# Minibinder replacements at the surface of UPF0102 protein ENW11_04930

The binder covered a largely hydrophobic helix face on UPF0102 protein ENW11_04930 from Candidatus Caldatribacterium, along with the loops and strands beside it. All structures and outcomes here were model predictions, and none was tested experimentally.

Target sequence: MGSLERRKKGTQGEILAERWLRTVFKAEILEKNFRSPFGEIDLIARKGACLVFVEVKTRESTKAGLPEEAITEEKQERIRRSALFYLTQRGYNPEDTAFRFDVITVHLEGKKPRISHYPSAF

Starting binder, 67 residues: MKKRKMTRKEMVKWLKEKGANLKGYENLSDDEIEEILDSLAKFYRVLYKNEKVKKMSDDEILNIILQ

Modelled complex:
Amino acid sequence: MGSLERRKKGTQGEILAERWLRTVFKAEILEKNFRSPFGEIDLIARKGACLVFVEVKTRESTKAGLPEEAITEEKQERIRRSALFYLTQRGYNPEDTAFRFDVITVHLEGKKPRISHYPSAF
Amino acid sequence: MKKRKMTRKEMVKWLKEKGANLKGYENLSDDEIEEILDSLAKFYRVLYKNEKVKKMSDDEILNIILQ
């Protein structure tokens, strides 16, 4: 599978994750593909009073290992630092802001995509 | 073996250079960058609330964040 095809499947996964977050998880989507000096965050959502920073993993089959287990400590730290930048830039107050880091895995095999949601994954 | 500690002046330069390539952050003043740095340290303490972090200075925390 070529680079363009892999990018299209990654983008499809992010679209499906966003839809799932909005329609099933009932969160408000605040940002997509947020870029910071430290890296990028795929999706940022609000569920009640809690901000949810989401990493989306897209897979075509059920391979060994879970996606959240494959996220390196280095990538987790880049996501965390990007989240801190986001909170700063959007004027959130450190003393009264709740936030967490979730993983969503989008499985594209078969006729129907499947979503796995791992709350507070890191 | 680790990178040497950045001074506050170097941190401001680092963030300004990173922002030059990000939409909406191309023309931050030094004062605006200082405010960003201060907020990053505050949020880091919230994220990693523990006794070790409580004892660190803001500049020690920022050296972790920026490296």

The target's helix presented L84, F85, L87 and T88, with E77, R80 and R81 toward one end and Q89 at the other. Its R35–F38 segment lay on one side, and Y92–F99 on the other. Each design was made from the running best and compared with it.

## The binder's first loop and second helix

The Y25N/S39Q variant was a keeper, predicted to bind better than the start. Binder Y25 had rested against target F85 and Q89, whereas asparagine hydrogen-bonded to Q89. Glutamine at binder position 39 kept serine's contact with target T88. The new hydrogen bond may have helped, though neither replacement was tried alone. Both went into the running best.

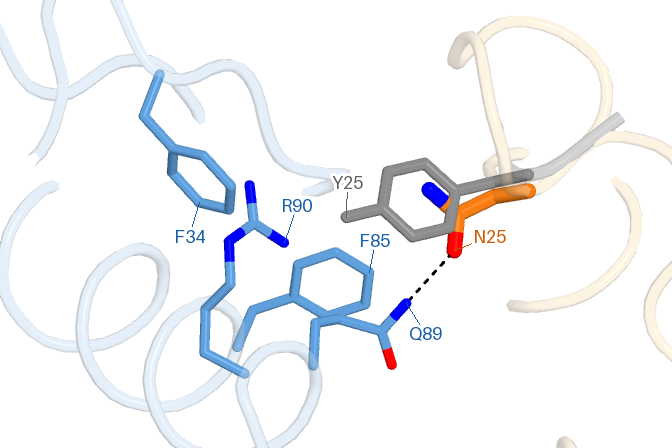
Y25N near target F85 and Q89, with the old side chain gray, the new one orange and target residues blue. Only one of the repeated predictions is pictured each time, with dashes for its possible hydrogen bonds; only those that persist from model to model count as bonds in the text.

L22F/I36F was judged equivalent to the running best in predicted binding. Binder F22 covered target R35, S36 and P37 as leucine had, while binder F36 added Q89 to its contacts with target F85 and T88. Binder L15, L40 and I65 each lost a contact, so gains and losses may have cancelled. The running best stayed unchanged.

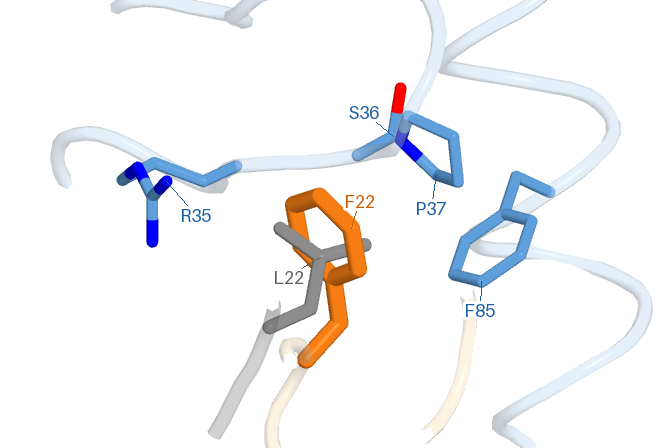
L22F beside target R35, S36, P37 and F85.

With K42R/F43K applied, predicted binding was greatly reduced. Binder F43 had nestled among target L84, L87, Y92, N93, P94 and F99. Lysine hydrogen-bonded to the backbone of target Y92 but gave up L84 and F99, and binder R42 lost its position's contact with target P94. A flexible, charged chain was probably a poor substitute for a ring in this hydrophobic site.

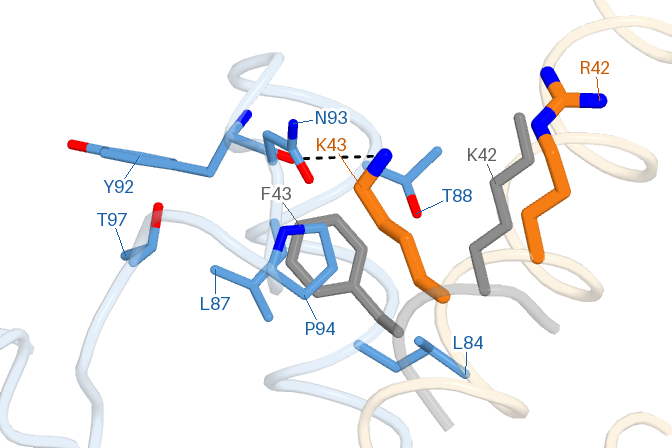
F43K and K42R near target L84, L87, Y92 and P94.

The V46K/Q67N variant's computed affinity decreased. Binder V46 had leaned on target P94 and F99. Lysine retained F99 but met P94 through a hydrogen bond to its backbone, perhaps too little return for placing a charge there. At the binder's C-terminus, asparagine lost glutamine's faint contact with target R81.

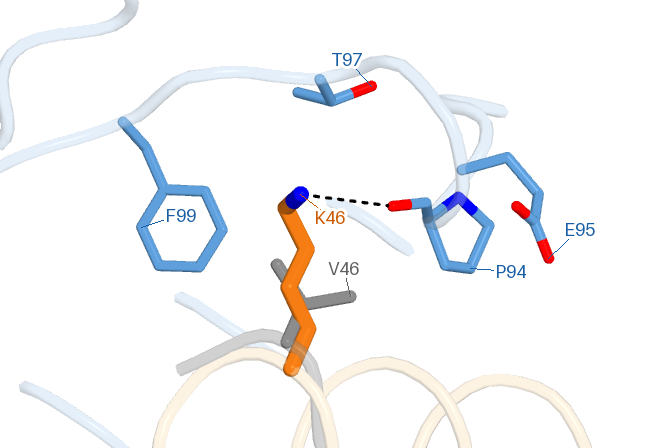
V46K near target P94, E95 and F99.

Modelled binding strength for L22F/K42R seemed lower than for the running best. Binder F22 still lay over target R35, S36 and P37, and this time binder R42 stayed on target P94. The contacts did not explain the decline.

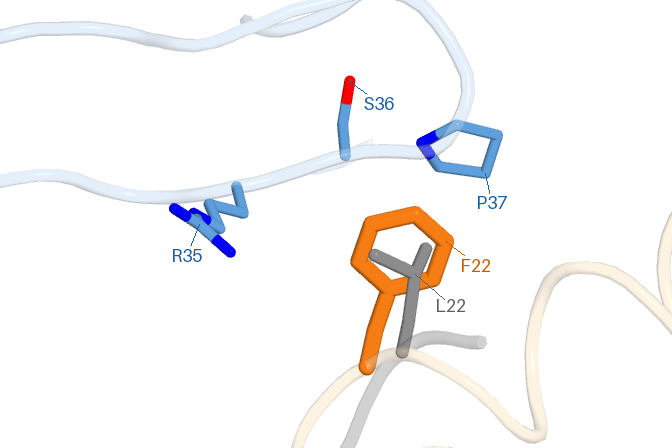
L22F against target R35, S36 and P37.

The model suggested that L22Y/Q67N left affinity lower than before. Binder Y22 kept leucine's partners and added a hydrogen bond to the backbone of target S36. However, binder L15 came away from target P37, and binder N67 again made no lasting contact. The larger ring may have disturbed nearby packing, but Q67N could also have contributed.

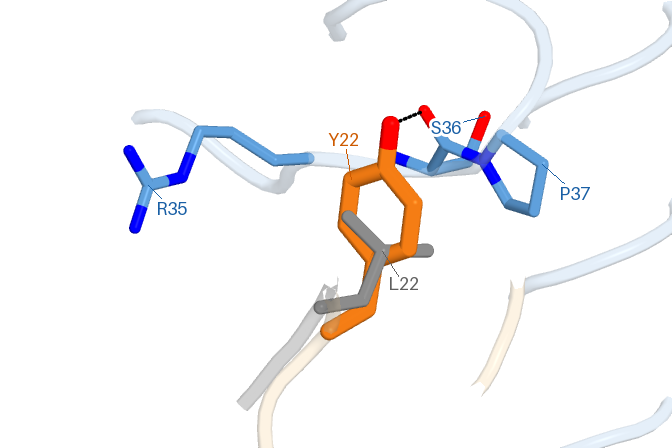
L22Y alongside target R35, S36 and P37.

N25M/I36F was a keeper, expected to bind the target better. Methionine traded the asparagine's hydrogen bond for packing against target F85 and Q89, and binder F36 spanned target F85, T88 and Q89. Binder L22 also reached target F85, and the backbone of binder K23 hydrogen-bonded to target Q89. Fuller nonpolar cover around that exposed phenylalanine plausibly helped. Since I36F had brought no gain alongside L22F, the credit could not go to it alone. Both replacements joined the running best.

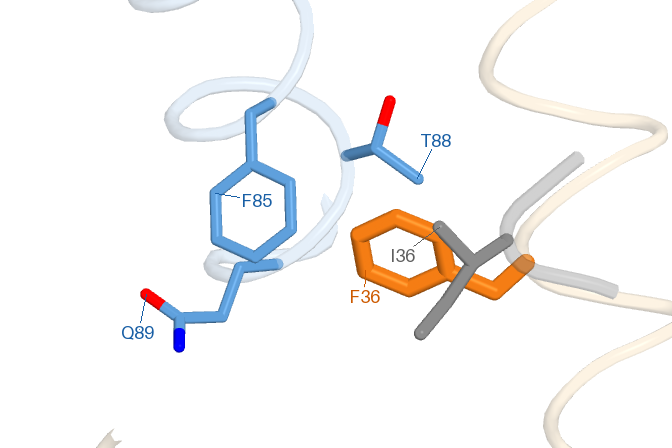
I36F next to target F85, T88 and Q89.

## The target's central helix and its flanks

F43L/I65L was weighed against this new running best, and its predicted binding was worse. Leucine at binder position 43 held on to target L84, L87, T88 and P94 but no longer reached Y92, N93 or F99. Binder L65 gained packing on target R81 and L84. The lost reach at 43 was the likelier cost, suggesting that hydrophobicity alone was insufficient there.

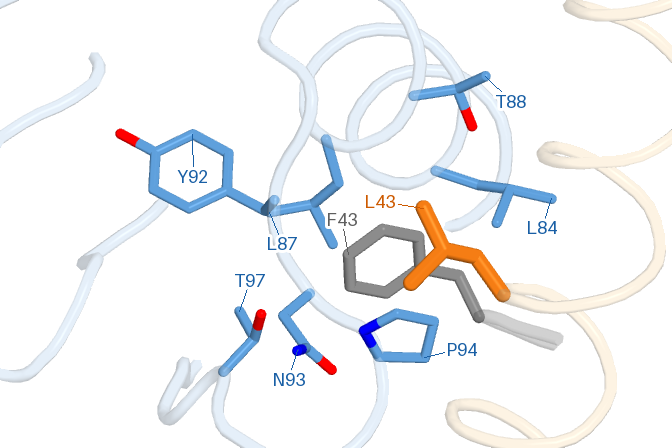
F43L among target L84, L87, T88, Y92 and P94.

With G24Y/L40F applied, modelled binding fell sharply. Binder G24 had only grazed target Q89, while tyrosine touched target F34, F85 and Q89 and hydrogen-bonded to the R35 backbone. Binder F40 added target F38 and F85 to leucine's contact with L84. Yet binder L22 left target F85, and binder K23 lost its backbone bond to target Q89. The added bulk may have crowded the site, or the loop may have needed glycine's conformational freedom.

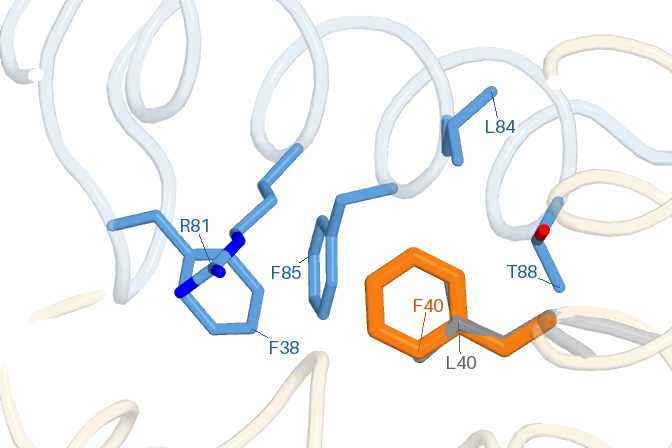
L40F near target F38, L84 and F85.

The L15M/L40K variant's predicted affinity decreased steeply. Binder L15 had lightly brushed target P37 and F85, and binder L40 had sat on target L84. The new complex could not be modelled reliably, so there were no contacts to compare. Burying lysine against a hydrophobic helix face was one plausible cause.

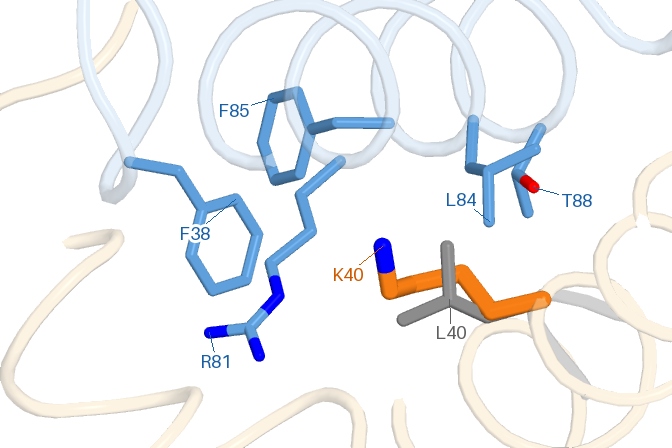
L40K with target F38, L84 and F85.

Computed binding strength for L22Y/L47W was far below that of the running best. Tryptophan at binder position 47 kept target R80, L84 and F99 and reached F101 as well. Meanwhile binder F43 lost target F99, and binder Y44 lost target L84, as though the big ring had displaced its neighbors. Binder Y22 also lacked leucine's contact with target F85.

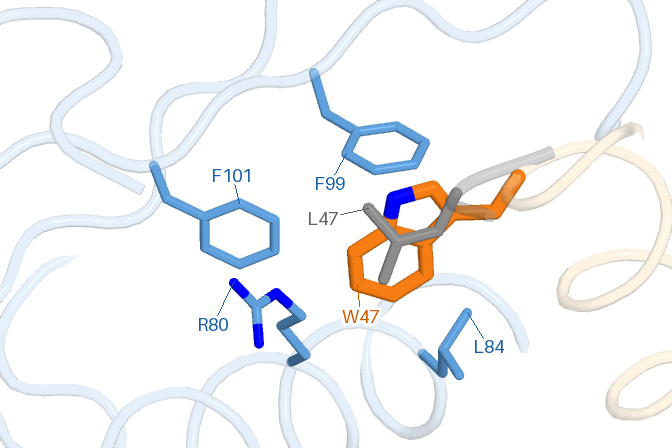
L47W among target R80, L84, F99 and F101.

The model suggested that L22V/L47N left affinity much lower than before. The shorter valine at binder position 22 missed target R35. Asparagine at 47 retained only target F99, giving up R80 and L84, and binder Y48 lost its hydrogen bond to target E77. Together with the previous design, this suggested that leucine's size and nonpolar character suited both sites.

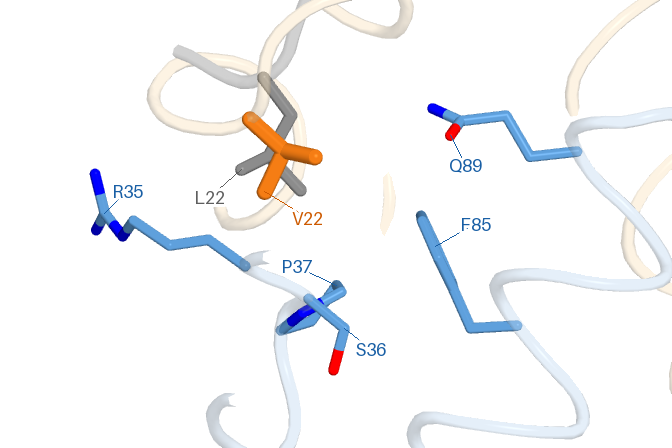
L22V near target R35, S36, P37 and F85.

G19A/I65L brought neither gain nor loss in predicted binding and was not carried forward. Binder A19 just grazed target P37, where glycine had made no lasting contact. Binder L65 packed on target R81 instead of F38 and preserved the backbone hydrogen bond to R81. This apparent tolerance strengthened the suspicion that F43L had caused the decline in F43L/I65L.

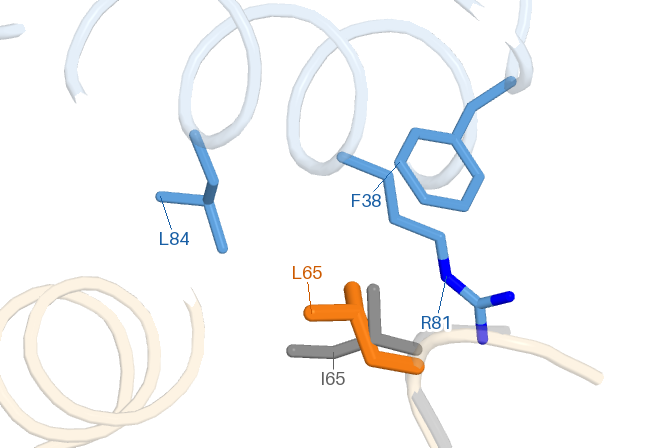
I65L beside target F38, R81 and L84.

When M25H/F43V was set against the running best, its binding was predicted to be far worse. Binder H25 held neither of methionine's partners, target F85 and Q89, and the backbone bond from binder K23 to target Q89 disappeared. Binder V43 reached only target L84, L87 and P94. Both hydrophobic patches were left less covered, and either could have driven the loss.

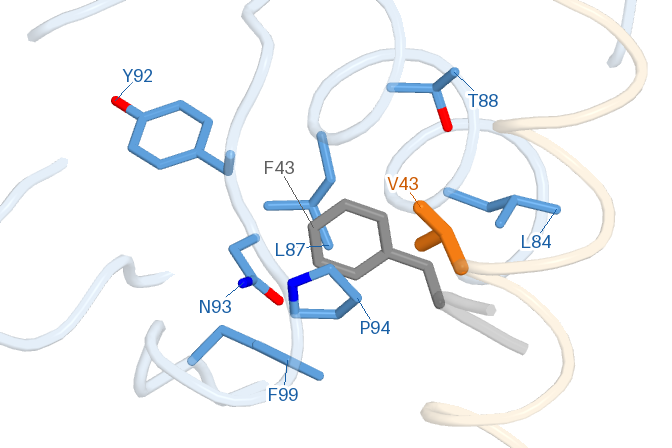
F43V near target L84, L87, P94 and F99.

## The polar rim

With N21D/Q39K applied, predicted binding was maintained, and the running best stood. Binder D21 remained at the very edge of target R35, as asparagine had, without forming a salt bridge. Binder K39 kept glutamine's contact with target P94 and added T88. These positions were probably exposed enough to accommodate charge.

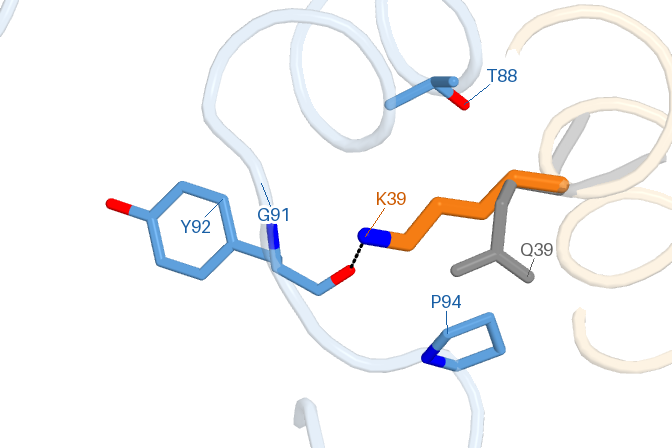
Q39K near target T88 and P94.

The N21Q/Y44R variant's expected affinity decreased greatly. Binder Q21 lost only a marginal contact with target R35. Arginine at binder position 44 still touched target L84, as tyrosine had, and formed a salt bridge with E77, but it also came close to the positive charge of target R81. That repulsion and the missing aromatic ring may have outweighed the salt bridge.

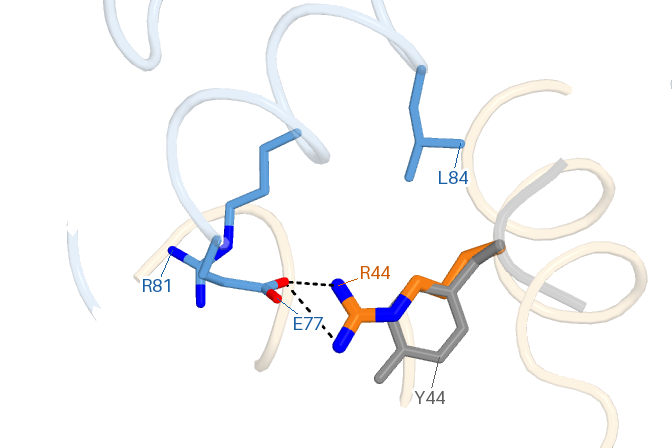
Y44R near target E77, R81 and L84.

## The whole interface

The best design overall came from N25M/I36F and differed from the start by Y25M/I36F/S39Q. It was predicted to bind far better than the starting binder, with a confidently modelled interface.

Final binder sequence: MKKRKMTRKEMVKWLKEKGANLKGMENLSDDEIEEFLDQLAKFYRVLYKNEKVKKMSDDEILNIILQ

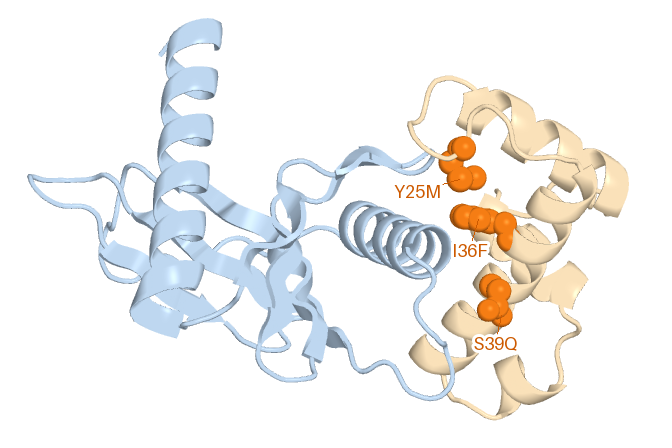
The final complex, with the target pale blue, the binder pale orange and side chains that differ from the start as orange spheres.

The predictions favored well-fitted hydrophobic cover of the target's helix, though paired replacements made each position's preference an inference. Binder F43 was central, spanning target L84, L87 and the loop around P94, and every design that replaced it fared worse. Binder L40, Y44, V46 and L47 surrounded it with uncharged packing on target L84 and F99. Around target F85 and Q89, the favored combination was binder M25 and F36 with L22, and with glycine retained at 24.

Binder W14, K18, I65 and L66 covered target P37 and F38, while binder Y48 and the backbones of K23, I64 and I65 supplied hydrogen bonds to target E77, Q89 and R81. Binder positions 19, 21, 39 and 65 appeared to tolerate some variation. The predictions argued against positive charge at binder positions 40, 43, 44 and 46, smaller side chains at 43, and much larger or smaller ones at 22 and 47. An extra hydrogen bond or salt bridge was no guarantee of better predicted binding, especially when existing packing was lost.